# Side-chain changes in a nanobody against the DnaA helix-turn-helix domain

Target, the helix-turn-helix domain of an alphaproteobacterial DnaA protein: MSGYDIRKLALTPAQKILSEVADRHGLTVADLRGRSRGTTIVRARQEAMYRLRAELTLSCPTVAGVINRDHTTVSHGAHAHADRHGLPKTWRTREAR

Starting nanobody (VHH): QVQLVESGGGLVQAGGSLRLSCAASGSISKFYRLGWYRQAPGKQRELVAVITGGVGTHYADSVEGRSTISSDNAKNTVYLQLSSLKPEDTAVYYCNAARLSPSNYIESDEYWGQGTQVTVSS

Predicted complex (target, then binder):
């Protein structure tokens, strides 16, 4: 069989998060990693930063590579999303343990 | 190198149906996300439907219930069936694909087709 089945490709958890955030905002994954600066795109990036930090416990430098940003931008973006939506910053709790 | 070629667009009466096709060629292994976006004149591009490996399908609210995305893996082709078409569905429809980088997932490659025009008349 020569056909390629996209549905069978195993994605990393980080790739799943980026795809889900892109879907929620009607964007492509490249939009999340790109240079566009509209409010919708910036907020989508911050949502991805938050989820990568909170759900996968990735460091800010690691998330920066995933979303093509500086690690300080990731730190600020994850906090901004958490503050905007009243969400916990679970990376502090997990790292303290 | 990847190429995406859309077809199946055209002029159709409101209430009608179309099936859009996106044929992929070249190095298509590691595609993890393939789908359709559209852009009408003077509007921002919007998501229509997408398949993402490990996640599933997602439809924009504007077409949910009237569209079906499917694939024919033997032909490396993804289809978008649109039914109950409305004048507001008039747009250029673009196939979009994302592929994982061979070395890591940090630099995903993204590809766009040239687009196919769908025009829905009243």
């Amino acid at each position: 069989m020569s056909g390629y089945d996209i549905r069978k490709l195993a994605l990393t958890p980080a790739q799943k998060i980026l795809s889900e955030v892109a879907d929620r905002h009607g964007l492509t994954v490249a939009d999340l990693r790109g240079r566009s600066r509209g409010t919708t795109i910036v907020r989508a990036r911050q949502e991805a930063m938050y989820r990568l930090r909170a759900e996968l416990t990735l460091s800010c430098p690691t998330v920066a590579g995933v979303i093509n940003r500086d690690h300080t931008t990731v730190s600020h973006g994850a906090h901004a999303h958490a503050d905007r939506h009243g969400l916990p910053k679970t990376w502090r709790t997990r790292e303290a343990r | 190198q990847v190429q995406l070629v859309e077809s199946g667009g055209g002029l159709v009466q409101a209430g009608g149906s179309l099936r859009l096709s996106c044929a992929a060629s070249g190095s298509i292994s590691k595609f993890y996300r393939l789908g359709w976006y559209r852009q009408a004149p003077g509007k921002q591009r919007e998501l229509v439907a997408v398949i993402t490996g490990g996640v599933g399908t997602h439809y924009a609210d504007s077409v949910e219930g009237r569209s079906t995305i499917s694939s024919d893996n033997a032909k490396n082709t993804v289809y978008l069936q649109l039914s109950s078409l409305k004048p507001e569905d008039t747009a250029v429809y673009y196939c979009n694909a994302a592929r994982l980088s061979p070395s890591n997932y940090i630099e995903s490659d993204e590809y766009w087709g040239q687009g196919t025009q769908v025009t829905v008349s009243s």

Residues are numbered sequentially along each chain, with no antibody numbering scheme. Every structure and binding effect described here is calculated, and none is measured.

The site runs from the target's N-terminal stretch, Y4 to T12, along the helix carrying Q15, S19 and D23, through the G26–T28 loop and into the next helix. The nanobody meets it with all three CDRs and several framework residues. Salt bridges join binder R33 to target D23 and binder R45 to target D31. The starting design is the first running best.

## Trial 1: Y105->F

Y105 in CDR3 lies against target T12, Q15 and V66, and this change removes its hydroxyl. The predicted effect is neutral, and Y105 stays. Phenylalanine only grazes target Q15, so the tyrosine's packing probably contributes little.

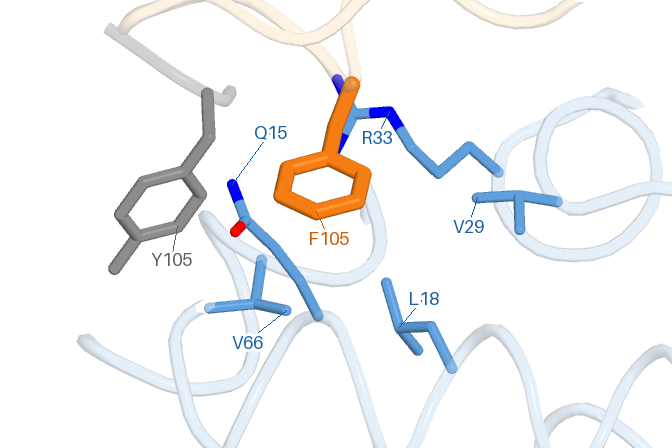
Y105->F near target Q15 and V66, with the old side chain gray, the new one orange and target residues blue. In every panel, a dashed line is a polar contact in that particular model; the discussion ignores those that don't recur across predictions.

## Trial 2: R33->Y

Besides its salt bridge to target D23, R33 in CDR1 hydrogen-bonds to the backbone of target L27. Tyrosine is expected to hurt badly, so R33 is kept. No reliable pose emerges, plausibly because a neutral ring can replace neither arginine's charge nor its flexible reach.

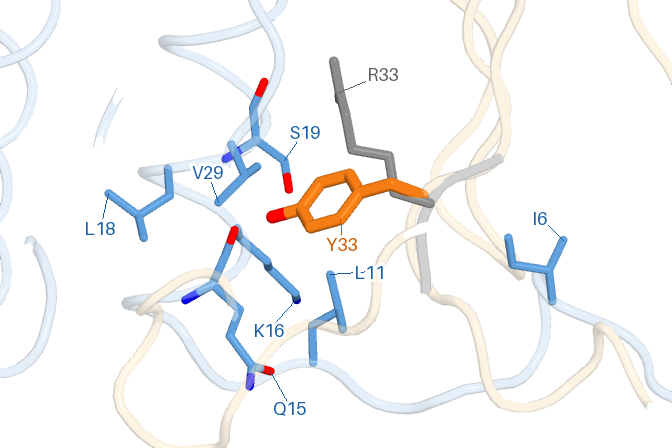
R33->Y overlaid on the earlier pose, near target L11, Q15 and S19.

## Trial 3: S108->W

S108 in CDR3 has no consistent contact with the target. With tryptophan here, the predicted effect is strongly negative, and the change is dropped. The ring finds target V29 and R33, but CDR1 and CDR2 lose contacts with target Y4, R7 and E20. The added bulk may shift the whole nanobody, trading established contacts for a local gain.

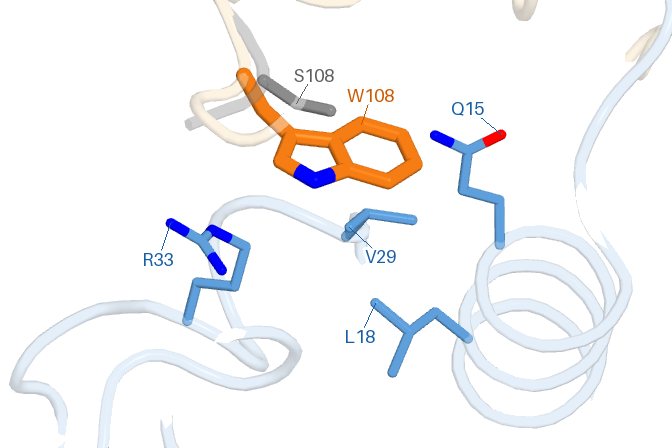
S108->W beside target V29 and R33.

## Trial 4: L100->Y

L100 in CDR3 rests on target Q15. Swapping it for tyrosine is expected to hurt severely, and leucine remains. The complex has no dependable pose, perhaps because the space cannot take a longer, rigid ring.

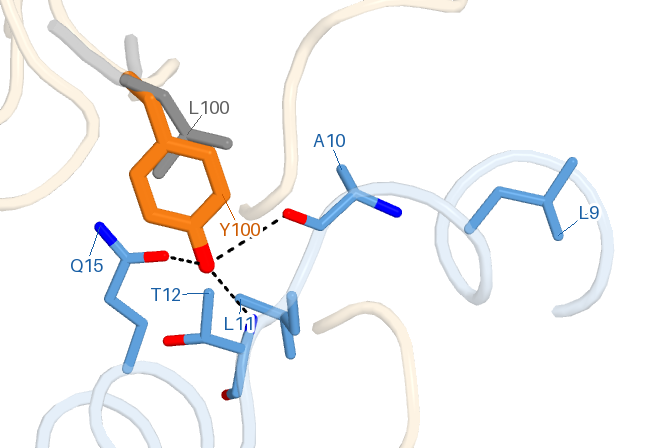
L100->Y near target L9, L11 and Q15.

## Trial 5: N96->D

N96, at the base of CDR3, only brushes target T28. Aspartate keeps the shape and adds a negative charge. The predicted effect is large and negative, so it is discarded. No convincing pose forms, which the faint original contact does not explain; charge may be costly in a sheltered spot.

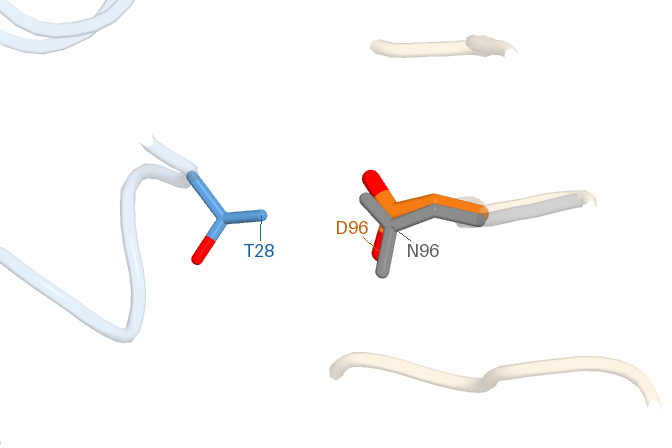
N96->D overlaid on the earlier pose, beside target T28.

## Trial 6: Y105->L

Leucine replaces the CDR3 ring that touches target T12, Q15 and V66. It is expected neither to help nor to hurt, leaving the running best unchanged. L105 hydrogen-bonds to target Q15 through its backbone, an interaction that needs no aromatic side chain.

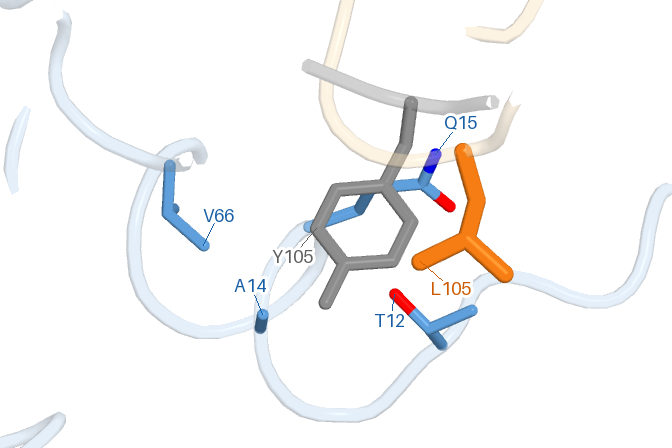
Y105->L among target T12, Q15 and V66.

## Trial 7: G54->N

G54 in CDR2 sits in light contact with target R7, L9 and K16. Asparagine is expected to help, and this design becomes the running best. N54 makes backbone-to-backbone hydrogen bonds with target R7 and L9 and nestles against L9 and A10. Binder Y32 also gains target L9, while V55 loses target E20. Asparagine tolerates many turn conformations that glycine adopts, so it may preserve the loop while pairing it more closely with the target's exposed backbone.

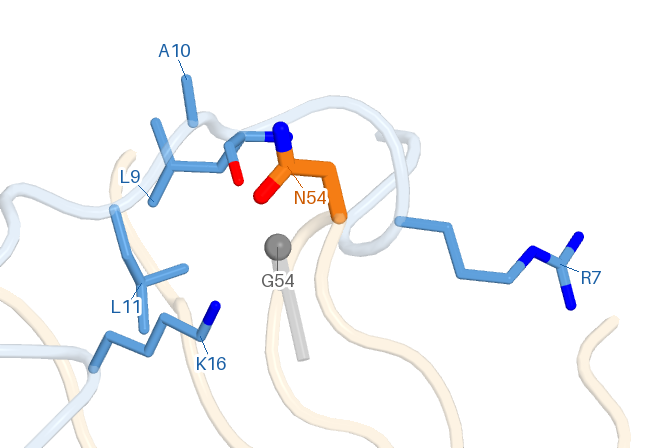
G54->N alongside target R7, L9 and A10.

## Trial 8: Y32->F

Y32 in CDR1 now leans on target L9 and L11. Removing its hydroxyl has no appreciable predicted effect, and Y32 is retained. F32 touches target L11 and V29, suggesting that the ring is what this hydrophobic patch needs.

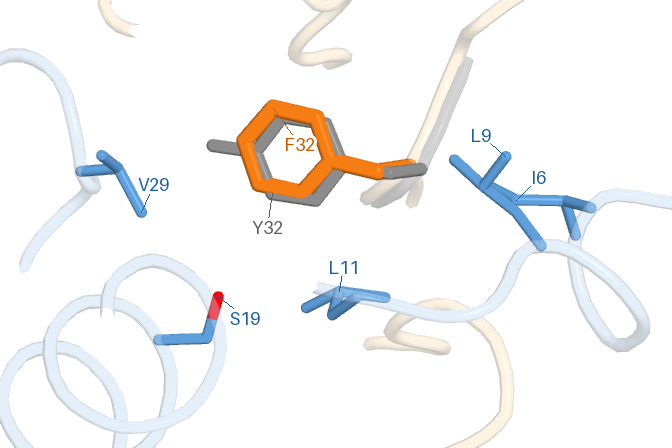
Y32->F among target L9, L11 and V29.

## Trial 9: V55->L

V55 in CDR2 contacts target K16, and leucine extends it by one carbon. Predicted binding holds level, so the running best stands. L55 reaches target E20 as well, but touching these flexible, charged side chains apparently adds little.

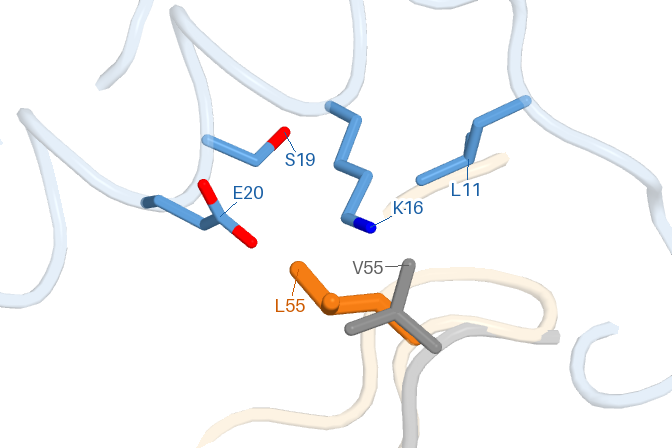
V55->L next to target K16 and E20.

## Trial 10: S29->G

S29 in CDR1 skims target Y4. The predicted effect of glycine is negligible, and serine stays. G29 has no stable contact. Binder K30 trades a backbone hydrogen bond to target Y4 for packing, L34 and T52 gain target I6 and S19, and Y32 loses target L9. These shifts seem to cancel.

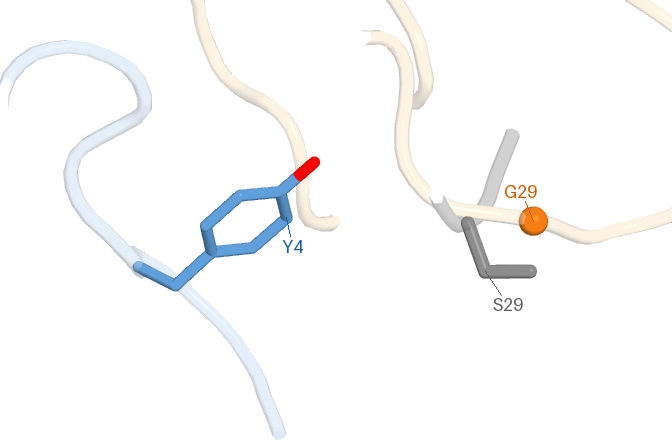
S29->G near target Y4.

## Trial 11: T52->L

In the running best, T52 of CDR2 lightly touches target L11 and S19. Leucine is expected to hurt greatly and is rejected. No trustworthy pose results. The gap may be too narrow, or the loop may depend on threonine's hydroxyl and branched shape.

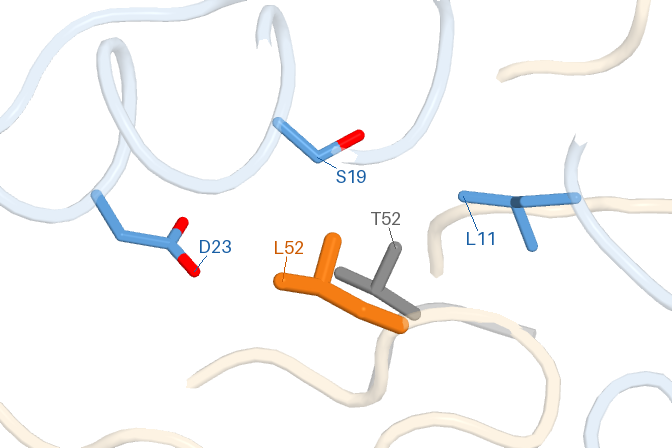
T52->L overlaid on the earlier pose, near target L11, S19 and D23.

## Trial 12: G53->F

G53 in CDR2 just reaches target I6, R7, L9 and L11. For phenylalanine, the predicted effect is negative, so glycine is kept. The ring settles on target R7, but binder K30 and F31 lose their backbone hydrogen bonds to target Y4, and Y32 loses target L9. It probably wedges the target's N-terminal stretch away from CDR1.

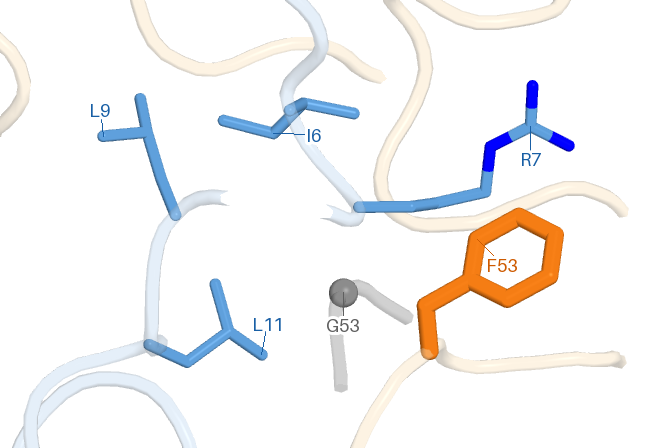
G53->F among target I6, R7, L9 and L11.

## Trial 13: Y32->G

This change removes the CDR1 side chain that covers target L9 and L11. It is expected to hurt sharply and is not carried forward. The model finds no secure pose. Since phenylalanine is tolerated, the likely cause is the missing ring, perhaps compounded by a looser backbone.

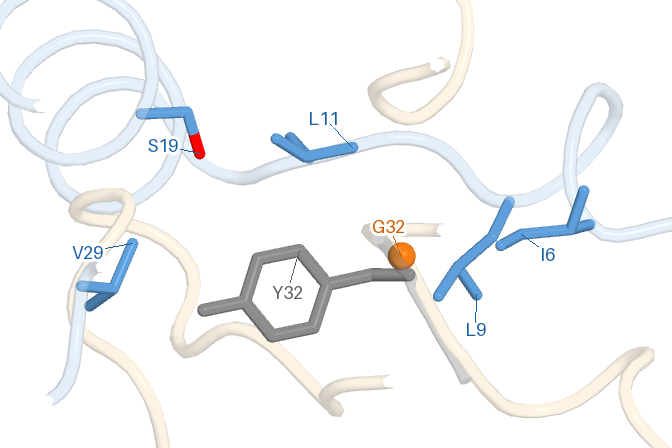
Y32->G overlaid on the earlier pose, near target L9, L11 and V29.

## Trial 14: L100->W

L100 in CDR3 now makes only glancing contact with target L9 and Q15. Tryptophan has a strongly negative predicted effect, and L100 stays. As with tyrosine, the pose is uncertain. Both results suggest that a lightly touching residue can still lack room for a large ring.

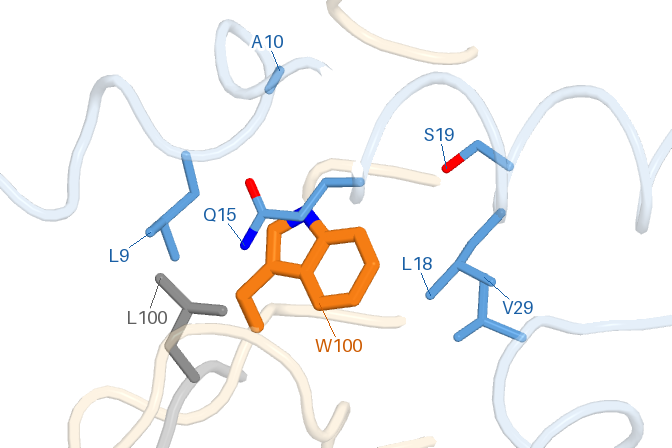
L100->W near target L9, Q15 and L18.

## Trial 15: Y105->E

In the running best, Y105 of CDR3 hydrogen-bonds to target Q15 through its backbone. Glutamate is expected to make little difference and is not adopted. E105 stays at the fringe of target Q15. With aromatic, aliphatic and acidic replacements all tolerated, this position is probably peripheral.

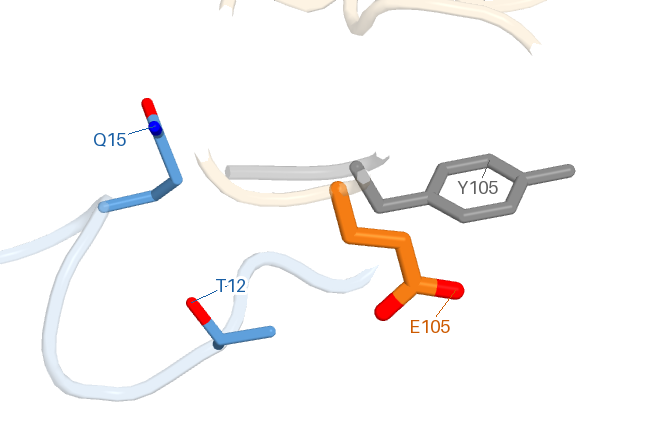
Y105->E near target T12 and Q15.

## Trial 16: E110->P

E110, late in CDR3, lies against target T28 and A30. With proline, the predicted effect is positive, giving a new running best. P110 keeps only target A30. Binder L34 and I51 gain target I6, and S29 gains target Y4. Meanwhile K30 and N54 lose backbone hydrogen bonds to target Y4 and R7 respectively, and Y32 loses target L9. These mixed shifts do not settle the cause. Proline may stiffen CDR3, or removing a negative charge near target D31 may be favorable.

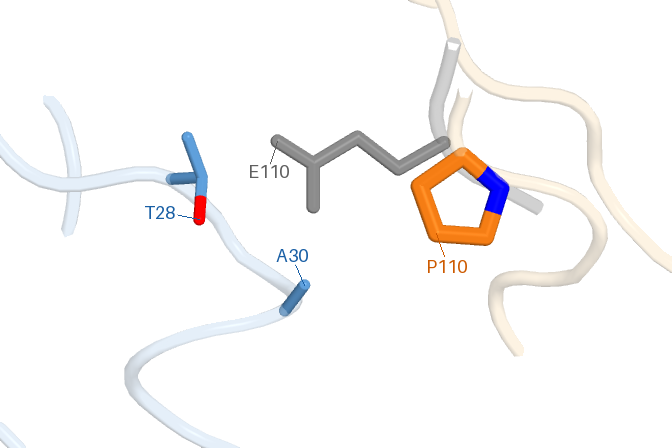
E110->P beside target T28 and A30.

## Trial 17: N54->G

N54 in CDR2 pairs its backbone with target L9, contacts L9 and A10, and hydrogen-bonds through its side chain to the backbone of target L11. Restoring glycine is expected to hurt, so N54 remains. G54 retains only faint contact with target L9 and K16, and binder T52 loses target S19. This suggests that asparagine still contributes with P110 present.

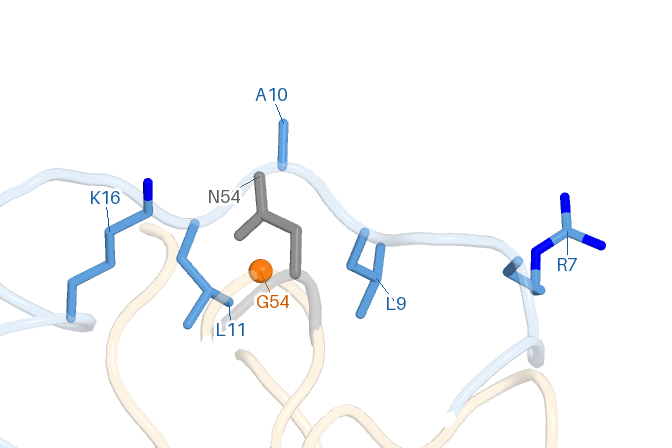
N54->G alongside target L9, A10, L11 and K16.

## Trial 18: F31->L

F31 in CDR1 makes a backbone hydrogen bond to target Y4. Leucine leaves predicted binding essentially unchanged, and F31 is retained. The bond survives, as suits a main-chain interaction. Binder L47, N73 and L100 gain contacts while S29, L34 and T52 lose some, apparently in balance.

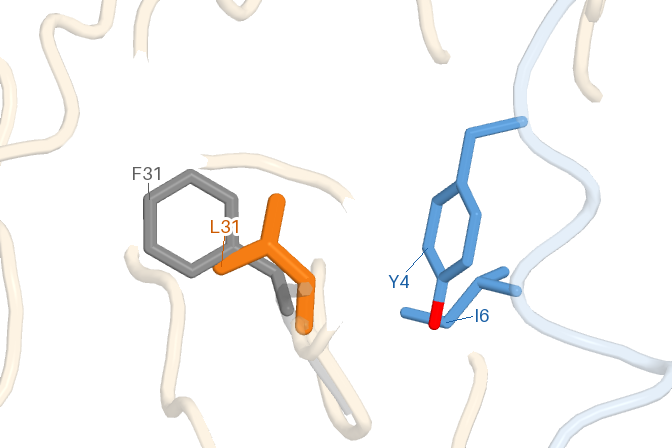
F31->L near target Y4 and I6.

## The best design and what the target favors

The overall best carries G54->N and E110->P. It has a confidently modelled interface and a large predicted improvement over the start.

Final sequence: QVQLVESGGGLVQAGGSLRLSCAASGSISKFYRLGWYRQAPGKQRELVAVITGNVGTHYADSVEGRSTISSDNAKNTVYLQLSSLKPEDTAVYYCNAARLSPSNYIESDPYWGQGTQVTVSS

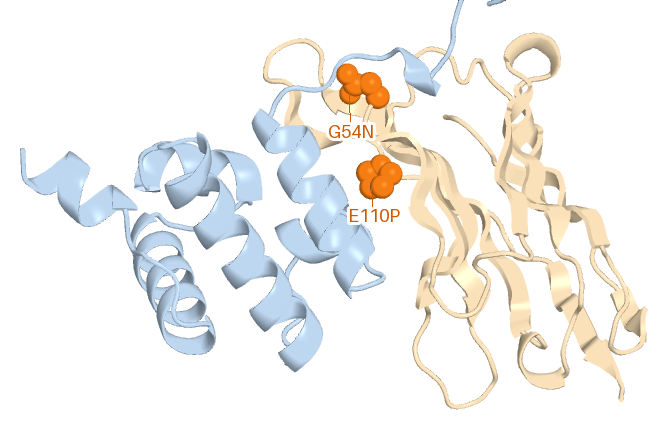
The final complex, with the target pale blue, the binder pale orange and the side chains at 54 and 110 as orange spheres.

The predictions favor a binder that follows the target's L9–L11 backbone with asparagine at 54, covers target L11 with an aromatic ring at 32, and meets target D23 and the L27 backbone with arginine at 33. Proline is preferred to glutamate at 110, beside target A30. Framework Y37, R45 and W112 also engage the target's L27–D31 region, though their importance is untested.

Binder positions 29, 31, 55 and 105 tolerate the changes tried without a predicted gain. Elsewhere the predictions favor keeping T52, G53, L100 and S108 compact and N96 uncharged. They argue against adding bulk simply because a residue makes little contact.